Q: The target is a bacterial FeoA-like domain-containing protein, associated with ferrous iron transport, and the binder is an antibody Fv.

Target: MQAINLTDLKHGKDAQILEISKTLPGVQEKLIAMGILPGKTISLLHSFPSYVFQIGHSRFAVDHEIASAISIKMLEI

Starting design: VH: EVQLVESGGDLVKPGGSLKLSCAASRFTFSRSTMSWVRQTPDKRLEWVATITGTGDYTYYPDSVKGRFTISRDNAKNTLYLQMSSLRSEDTAMYYCARNLHDAMAYWGQGTSVTVSS VL: DVVMTQTPLSLPVSLGDQASISCRSSQSLLDEFGEINLHWYLQKPGQSPKVLMYKVSNRFSGVSDRFSGSGSGTDFTLKISRVEAEDLGVYFCSQAKEDLVTFGAGTKLELK

Predicted structure:
């Protein structure tokens, strides 16, 4: 059973960030400093060449490896 | 090491169709953005298509949009390129590539497509 | 569309030389997030292309530290500090702005 991350989110759908993976050195700390935190609602806007997403009124772009580190839960309602 | 093996290249007539395959192994295929890139006889590289890991989103340049379809079967670790309405300018070596860091990081050995009357 | 212009098209060298290859874009590659998707590839004779550099200055794993990339906006350079025989081939740059990918025409690095 594979974990669901930001790269699995369909464009324009909302999800909740569950955790940030610790496997990439320094990435968790950087994302936290940017306000990309567990509990936040995240919406994916674009997937190529980079993953562009929105939290509140702020937009962010990350590559595939970083996007894969953002574990999510789908918000189906 | 990442392994990508293209197949299905052939000689076809203009207006014809052809389906290319790329067998992928030694990485998590279902989590990887994948691309097709072609090299024309003059050795120029042209991006042809990209598909996200889930297959939900596909991207094409105008030169092939509406004629080519990139697809994937994650259960079989296989990437496809369905080509239709083929033209002589589609003659090229077609490479399968795995994207990493938003670049086309790993390339197969290619499969040759010739469109000639 | 973004046009990528590489110079020179052919670069004759002796082994041990420093080499410098230029790639210029028809518009700025800097996106609204401060990223530049400018990448470098090497195609050795008889082989498929292989990635060297991503996002201007980052070497892919296993790429020699003799390679360095630099540039900003529209002007980008790949440098090789000491050319070795394994470096010979055609170097391509690419960009990926606004979900379209384009490549330069290539620079052939060859022995004098």
């Amino acid at each position: 059973m594979q974990a669901i991350n930001l790269t699995d989110l369909k464009h324009g759908k909302d999800a909740q960030i569950l955790e940030i993976s610790k496997t990439l050195p320094g990435v968790q700390e950087k994302l936290i400093a940017m306000g990309i935190l567990p509990g936040k609602t995240i919406s994916l806007l674009h997937s190529f060449p980079s993953y562009v997403f929105q939290i509140g009124h702020s937009r962010f772009a990350v590559d595939h490896e970083i996007a894969s580190a953002i574990s999510i839960k789908m918000l189906e309602i | 090491e990442v392994q990508l093996v293209e197949s299905g290249g052939d000689l076809v007539k203009p207006g014809g169709s052809l389906k290319l395959s790329c067998a992928a192994s030694r990485f998590t295929f279902s989590r990887s953005t994948m691309s097709w890139v072609r090299q024309t006889p003059d050795k120029r590289l042209e991006w042809v298509a990209t598909i996200t890991g889930t297959g939900d989103y596909t991207y094409y340049p105008d030169s092939v949009k509406g004629r080519f379809t990139i697809s994937r079967d994650n259960a079989k670790n296989t990437l496809y390129l369905q080509m239709s309405s083929l033209r002589s300018e589609d003659t090229a070596m077609y490479y399968c590539a795995r994207n990493l860091h938003d670049a086309m990081a790993y390339w197969g050995q290619g499969t040759s497509v010739t469109v000639s009357s | 569309d973004v046009v990528m212009t590489q110079t020179p098209l052919s670069l004759p060298v002796s082994l041990g030389d420093q080499a410098s290859i230029s790639c210029r874009s028809s518009q700025s590659l800097l996106d609204e997030f401060g990223e530049i998707n400018l990448h470098w590839y090497l195609q050795k004779p008889g082989q498929s292309p292989k990635v060297l550099m991503y996002k201007v200055s980052n070497r892919f794993s296993g790429v020699s530290d003799r390679f360095s990339g630099s540039g900003s906006g529209t002007d980008f350079t790949l440098k090789i500090s000491r050319v070795e025989a394994e470096d010979l081939g055609v170097y391509f740059c690419s960009q990926a702005k606004e979900d379209l990918v384009t490549f330069g025409a290539g620079t052939k690095l060859e022995l004098k």

How does this design sit on the target?

A: The model cannot place it with confidence. All structures and binding effects here are computed, and none is measured in a laboratory. Numbering runs sequentially along each chain; antibody residues are marked VH or VL, and the rest belong to the target. Each step is compared with the reference, the best design so far.

Q: What does VL Asp99Met do in CDR-L3?

A: Predicted affinity falls. A flexible hydrophobic side chain replaces an acid, but neither version has a reliable pose, so contacts cannot explain the drop. The starting design remains the reference.

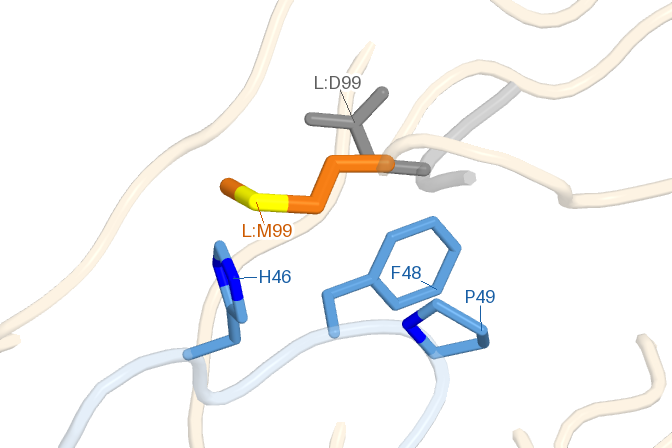
VL Asp99Met near target His46, Phe48 and Pro49, with the old side chain gray, the new one orange and the target's residues blue. Only one of the repeated predictions is pictured each time, with dashes for its possible hydrogen bonds; a bond that most other predictions lack is treated as absent in the text.

Q: And VH His101Phe/VL Asp99Arg?

A: The modelled interaction gets weaker, and both mutations are discarded. CDR-H3 loses a polar ring and CDR-L3 has a charge reversed. The placement is still uncertain, and the two effects cannot be separated.

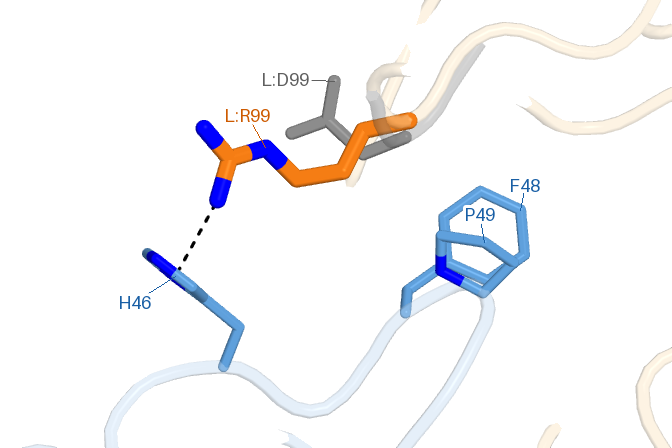
VL Asp99Arg with target His46, Phe48 and Pro49.

Q: What about VH Ser30Asn, in CDR-H1?

A: Predicted affinity is essentially unchanged. One small polar residue replaces another, the pose stays unresolved, and the reference keeps its serine.

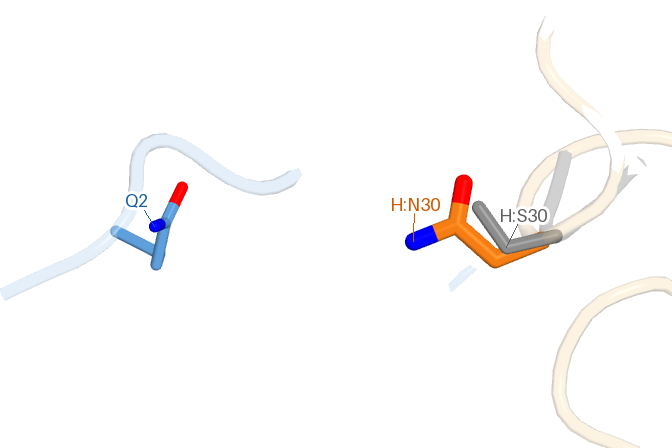
VH Ser30Asn beside target Gln2.

Q: How does VH Asn99Leu/VL Glu35Ile fare?

A: The predicted effect is positive, and this becomes the reference. The antibody now has a defined position: VH Leu99 in CDR-H3 grazes Phe48 and Glu65, while VL Ile35 in CDR-L1 rests against Ala61 on a target strand. Exchanging polar side chains for hydrophobic ones plausibly suits the nonpolar surfaces of Phe48 and Ala61, though neither mutation can be credited individually.

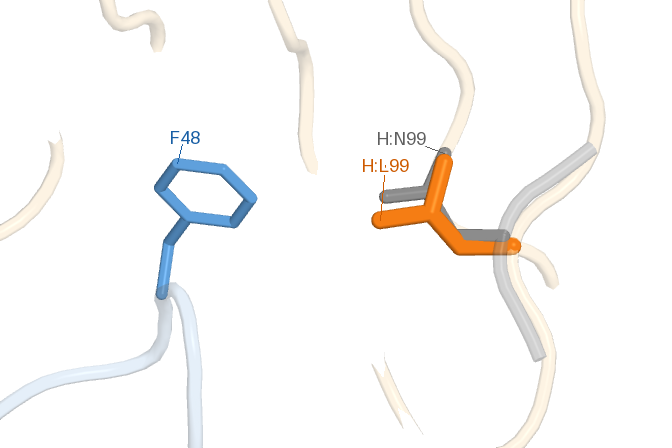
VH Asn99Leu next to target Phe48.

Q: What follows from VH Ser32Tyr/VL Asn37Gln/VL Asp99Arg?

A: The modelled interaction gets much stronger, and all three enter the reference. In CDR-H1, VH Ser32 makes no lasting contact, whereas tyrosine reaches His64 on a target helix. VL Gln37 in CDR-L1 lies against Pro49, as the asparagine does. VL Arg99 keeps the aspartate's contact with Phe48 and adds His46, probably through its greater length.

Nearby, VH Arg31 now leans on Asp8, and VH Thr33 meets Phe48 and hydrogen-bonds to the Ser47 backbone. In exchange, VH Tyr57 loses its bond to the His11 backbone, and VH Leu100 and VH His101 lose contacts with Glu65. This step alone cannot apportion the gain.

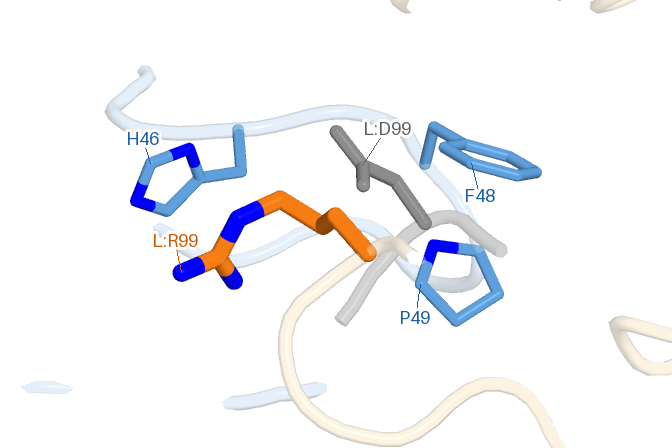
VL Asp99Arg alongside target His46, Phe48 and Pro49.

Q: What happens with VH Thr50Phe/VH Thr54Glu/VL Glu32Tyr?

A: The design is far less likely to bind, by the model, and is dropped. In the reference's CDR-H2, VH Thr50 touches Phe48 and VH Thr54 lies against Asp8 and Lys10, while VL Glu32 just brushes Arg59. The variant has no dependable pose. Phenylalanine might crowd Phe48, or glutamate might repel Asp8, but both are conjectures.

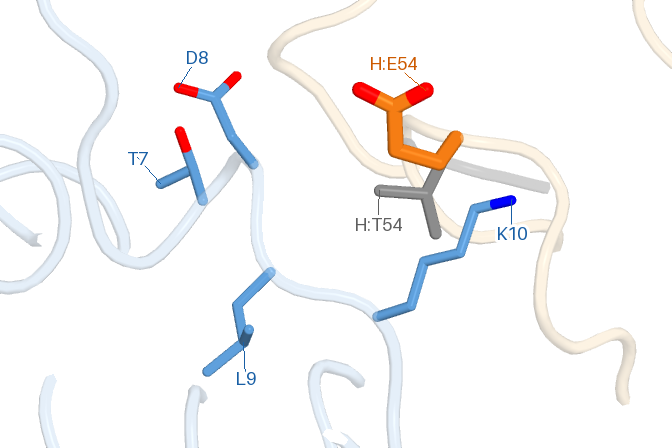
VH Thr54Glu, laid onto the earlier design's pose, with target Thr7, Asp8, Leu9 and Lys10.

Q: And VH Arg31Val/VL Arg99Tyr?

A: Predicted affinity falls sharply, so both arginines stay. VH Arg31 lies along Asp8, forms a salt bridge with it and hydrogen-bonds to the Ala3 backbone, while its own backbone bonds to His64. Valine has neither the reach nor the charge for those side-chain bonds. VL Arg99, which covers His46 and Phe48, changes too, and the model can no longer settle on a pose, so either mutation could be responsible.

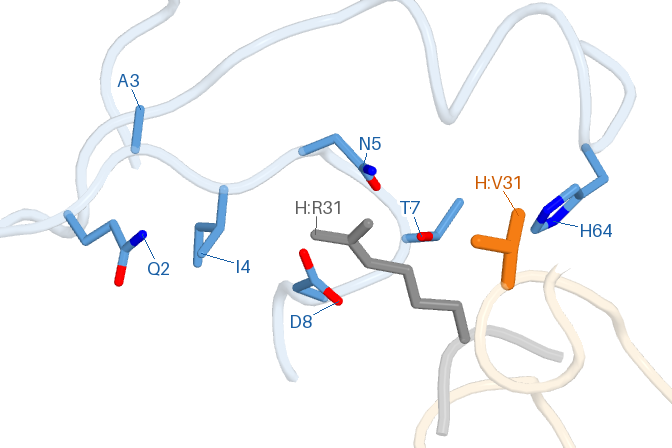
VH Arg31Val among target residues including Ala3, Asp8 and His64.

Q: What does VH His101Phe do by itself?

A: Its predicted effect is strongly negative, and the histidine is retained. VH His101 hydrogen-bonds to Asp63; phenylalanine cannot, and lies against Glu65 instead. VH Leu100 also meets Glu65, while VH Thr33 and the framework's VH Trp47 lose Phe48. This acidic patch appears to need a polar partner, which a ring of similar size does not supply.

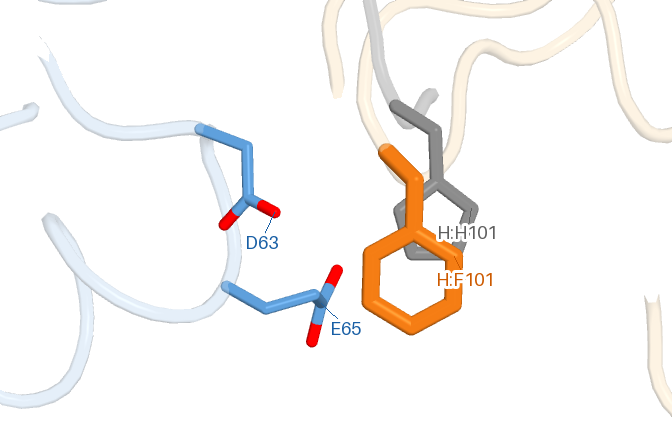
VH His101Phe facing target Asp63 and Glu65.

Q: What about the reversion VH Tyr32Ser?

A: The modelled interaction gets weaker, so the reference keeps tyrosine. Serine only skims His64. VH Arg31 no longer rests on Asp8, and VH Thr33 loses Ser47 and Phe48. New contacts, from VH Asp56 to Lys10, VH Tyr57 to the His11 backbone and VH Leu100 to Glu65, do not compensate. This isolates a contribution from the tyrosine, whose ring seems to help seat CDR-H1 as a whole.

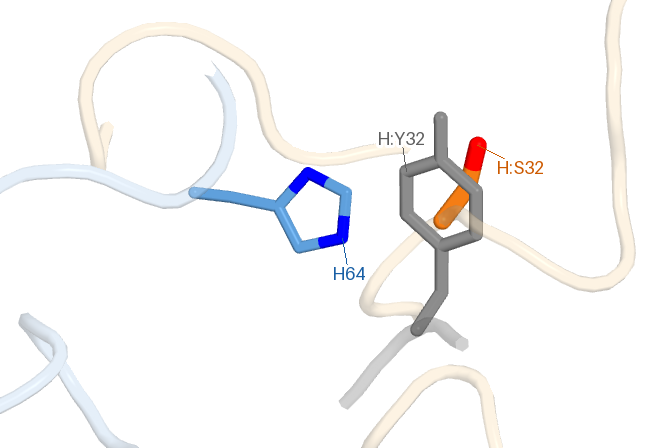
VH Tyr32Ser beside target His64.

Q: How does VL Phe33Glu, in CDR-L1, turn out?

A: Predicted affinity drops steeply, and the mutation is rejected. The phenylalanine spreads across Val52, Arg59, Phe60 and Ala61 on the target's strands. Glutamate still touches Val52 and Ala61 and forms a salt bridge with Arg59, but loses Phe60. Elsewhere VH Tyr57 gains a bond to the His11 backbone, while VH Arg31 loses Ala3 and Asp8. An ion pair is apparently a poor substitute for a ring covering this largely hydrophobic patch.

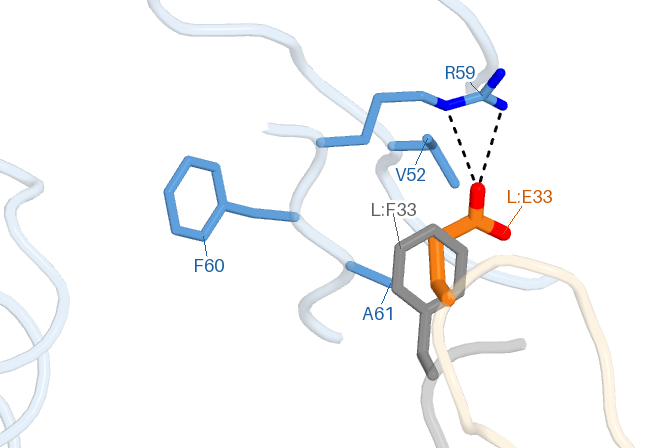
VL Phe33Glu over target Val52, Arg59, Phe60 and Ala61.

Q: And the combination VH Thr50Met/VH Thr54His/VL Phe33Glu?

A: By the model, it is much less likely to bind than the reference, which stands. VH Met50 keeps the threonine's contact with Phe48. VH His54 keeps Asp8 and Lys10 and adds a bond to the Asp8 backbone, and VL Arg99 gains bonds to His46 and the Phe48 backbone. But VL Glu33 again trades Phe60 for a salt bridge, VH Arg31 loses Ala3, and VH Thr33 loses Ser47 and Phe48. Since the glutamate is costly alone, the CDR-H2 mutations cannot be judged beyond failing to rescue it.

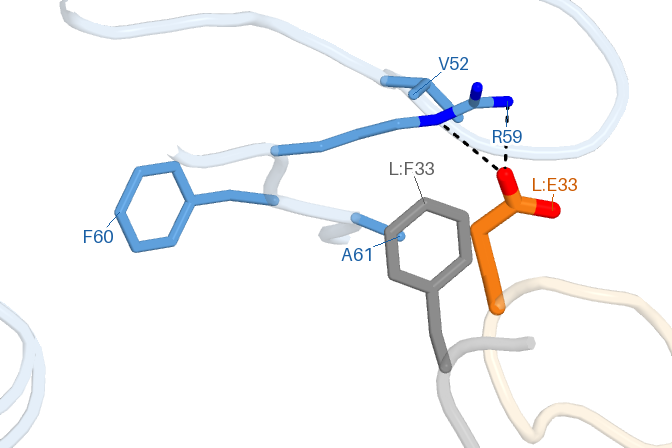
VL Phe33Glu with target Val52, Arg59, Phe60 and Ala61.

Q: What does VH Arg31His/VL Phe33Trp give?

A: A much weaker modelled interaction, with no trustworthy pose, and the reference is unchanged. Histidine is shorter than arginine and mostly uncharged, so probably cannot reproduce the links to Asp8 and Ala3. Tryptophan remains aromatic but may be too large for the site around Val52 and Phe60. Their separate effects are unknown.

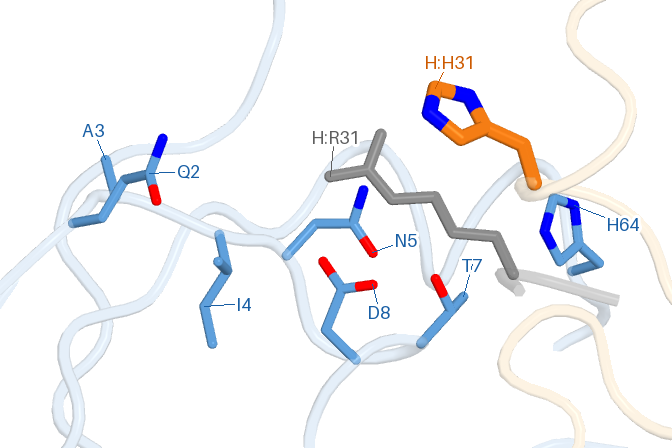
VH Arg31His near target residues including Ala3, Asp8 and His64.

Q: What about VH Arg31Lys/VL Arg99Asn?

A: The predicted effect is strongly negative, and neither is kept. VH Lys31 preserves the Asp8 salt bridge and the backbone bond to His64, but loses the Ala3 bond and the close fit along Asp8. VL Asn99 reaches Phe48 but not His46. VH Thr33 loses Ser47 and Phe48, and VH Thr54 loses Lys10, although contacts appear elsewhere with His11, Asp63 and Glu65. Arginine's length and broad bonding tip may matter at either position, or both.

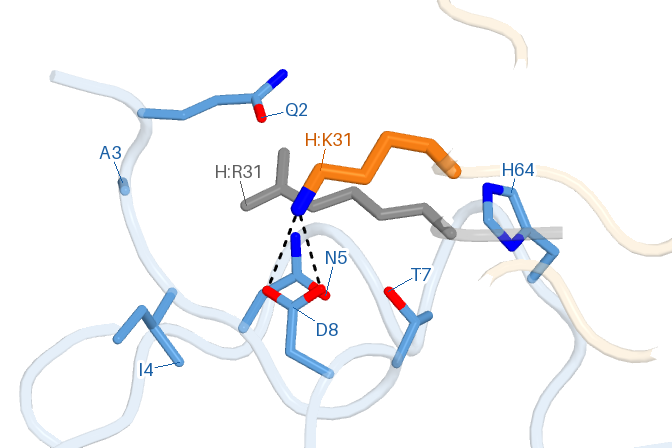
VH Arg31Lys with target residues including Ala3, Asp8 and His64.

Q: How about VH Ser35Arg/VH Thr54Val/VH Asp102Glu?

A: Predicted affinity falls a long way, and all three are set aside. In the reference, VH Ser35 lightly touches Phe48, VH Thr54 meets Asp8 and Lys10, and VH Asp102 in CDR-H3 sits against Pro49 and Ser50. The variant cannot be placed reliably. Longer side chains may crowd the target's Phe48 loop, but no contacts are available to confirm that.

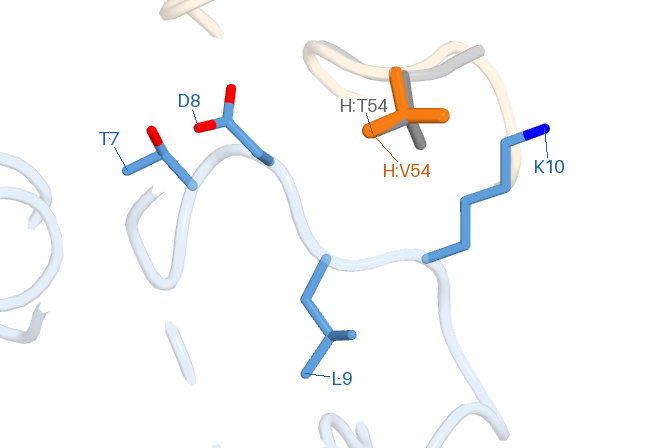
VH Thr54Val, laid onto the earlier design's pose, with target Thr7, Asp8, Leu9 and Lys10.

Q: And VH Thr50Leu/VL Phe33Leu?

A: The modelled interaction weakens greatly, so the reference holds. VH Thr50 borders Phe48 and VL Phe33 covers the strand patch, but with leucine at both positions the pose becomes uncertain. Leucine is bulkier than threonine and lacks phenylalanine's flat face, so shape may count here as well as hydrophobicity.

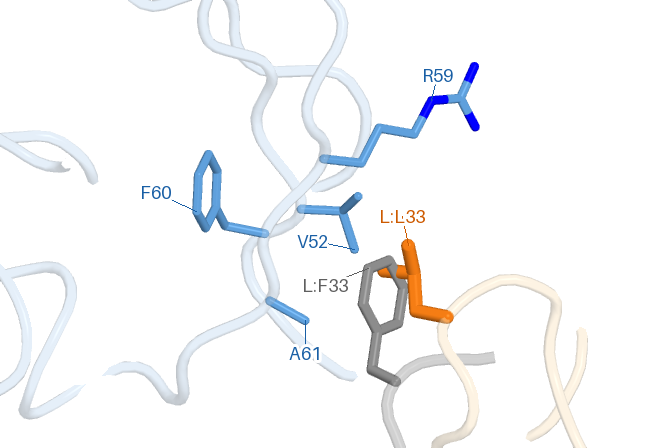
VL Phe33Leu at target Val52, Arg59, Phe60 and Ala61.

Q: What comes of VH Thr54Gln/VH Asp56Asn/VH Tyr57Ile, all in CDR-H2?

A: The design is less likely to bind, by the model, and is not adopted. VH Gln54 still meets Asp8 and Lys10, and VH Ile57 still meets His11. VH Asp56 lies against Lys10 and His11 and bonds to both the side chain and backbone of His11, whereas asparagine retains only the backbone bond. Losing an acid beside Lys10 is a plausible cause, though it is not isolated.

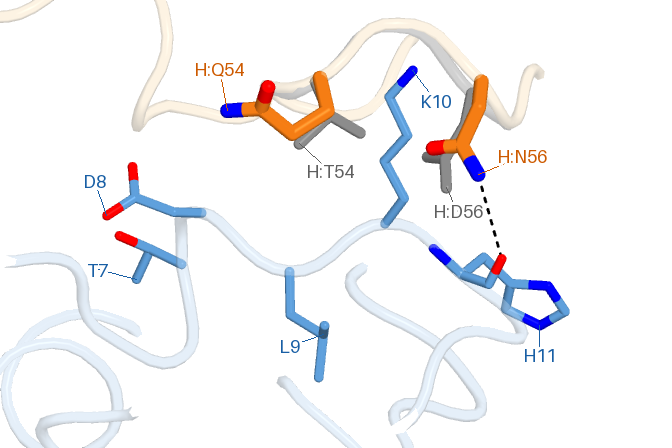
VH Thr54Gln and VH Asp56Asn with target Thr7, Asp8, Leu9, Lys10 and His11.

Q: What does VH Leu100Ser do in CDR-H3?

A: Predicted affinity rises, and this becomes the reference. The leucine has no persistent target contact, whereas serine hydrogen-bonds to Glu65. The VH His101 backbone also bonds to Glu65, and VH Asp102 comes against Asp63. A small hydroxyl side chain seems to suit this acidic surface and let the loop settle against it.

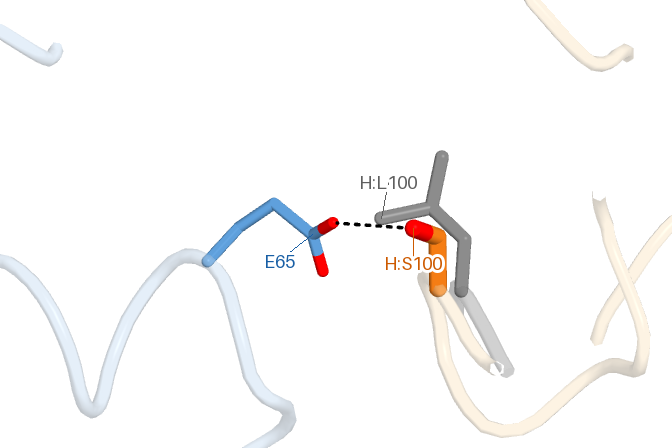
VH Leu100Ser beside target Glu65.

Q: Which design is best overall?

A: That one, carrying VH Ser32Tyr/Asn99Leu/Leu100Ser and VL Glu35Ile/Asn37Gln/Asp99Arg. It has a confident pose and is predicted to bind far more strongly than the starting design.

Final design: VH: EVQLVESGGDLVKPGGSLKLSCAASRFTFSRYTMSWVRQTPDKRLEWVATITGTGDYTYYPDSVKGRFTISRDNAKNTLYLQMSSLRSEDTAMYYCARLSHDAMAYWGQGTSVTVSS VL: DVVMTQTPLSLPVSLGDQASISCRSSQSLLDEFGIIQLHWYLQKPGQSPKVLMYKVSNRFSGVSDRFSGSGSGTDFTLKISRVEAEDLGVYFCSQAKERLVTFGAGTKLELK

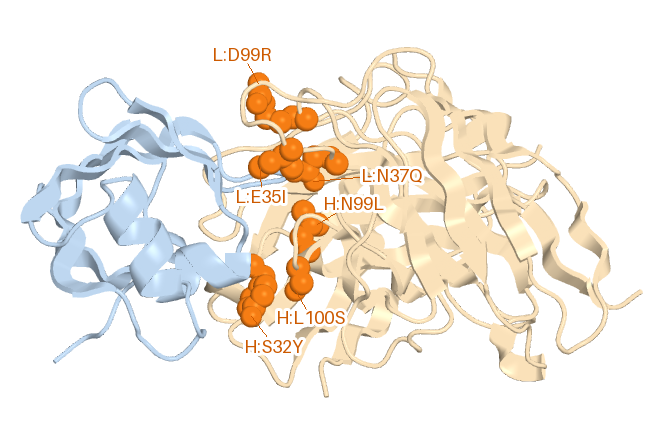
The whole final complex, with the target pale blue, the binder pale orange and side chains that differ from the start as orange spheres.

Q: What does this target want from a binder?

A: The predictions favor enclosing the loop around Phe48 with both chains. VH Thr33, VH Trp47, VH Thr50, VH Tyr59, VH Leu99 and VL Arg99 surround Phe48. VH Asp102, VL Gln37 and VL Ala96 meet Pro49, and the first two also bond to Ser50.

Around that core, single mutations give the clearest preferences: an aromatic ring at VL 33 for the Val52 and Phe60 patch, tyrosine at VH 32 for His64, and polar partners for the acids, namely serine at VH 100 for Glu65 and histidine at VH 101 for Asp63. Combined mutations suggest keeping VH Arg31 for Asp8 and Ala3, VL Arg99 for His46, and VH Asp56 for Lys10 and His11. VL Glu32 and VL Lys55 add modelled salt bridges to Arg59 and Asp63.

The predictions disfavor an acid at VL 33, hydrophobic side chains facing Asp63 and Glu65 and, less certainly, extra bulk at VH 35 or VH 50 beside Phe48.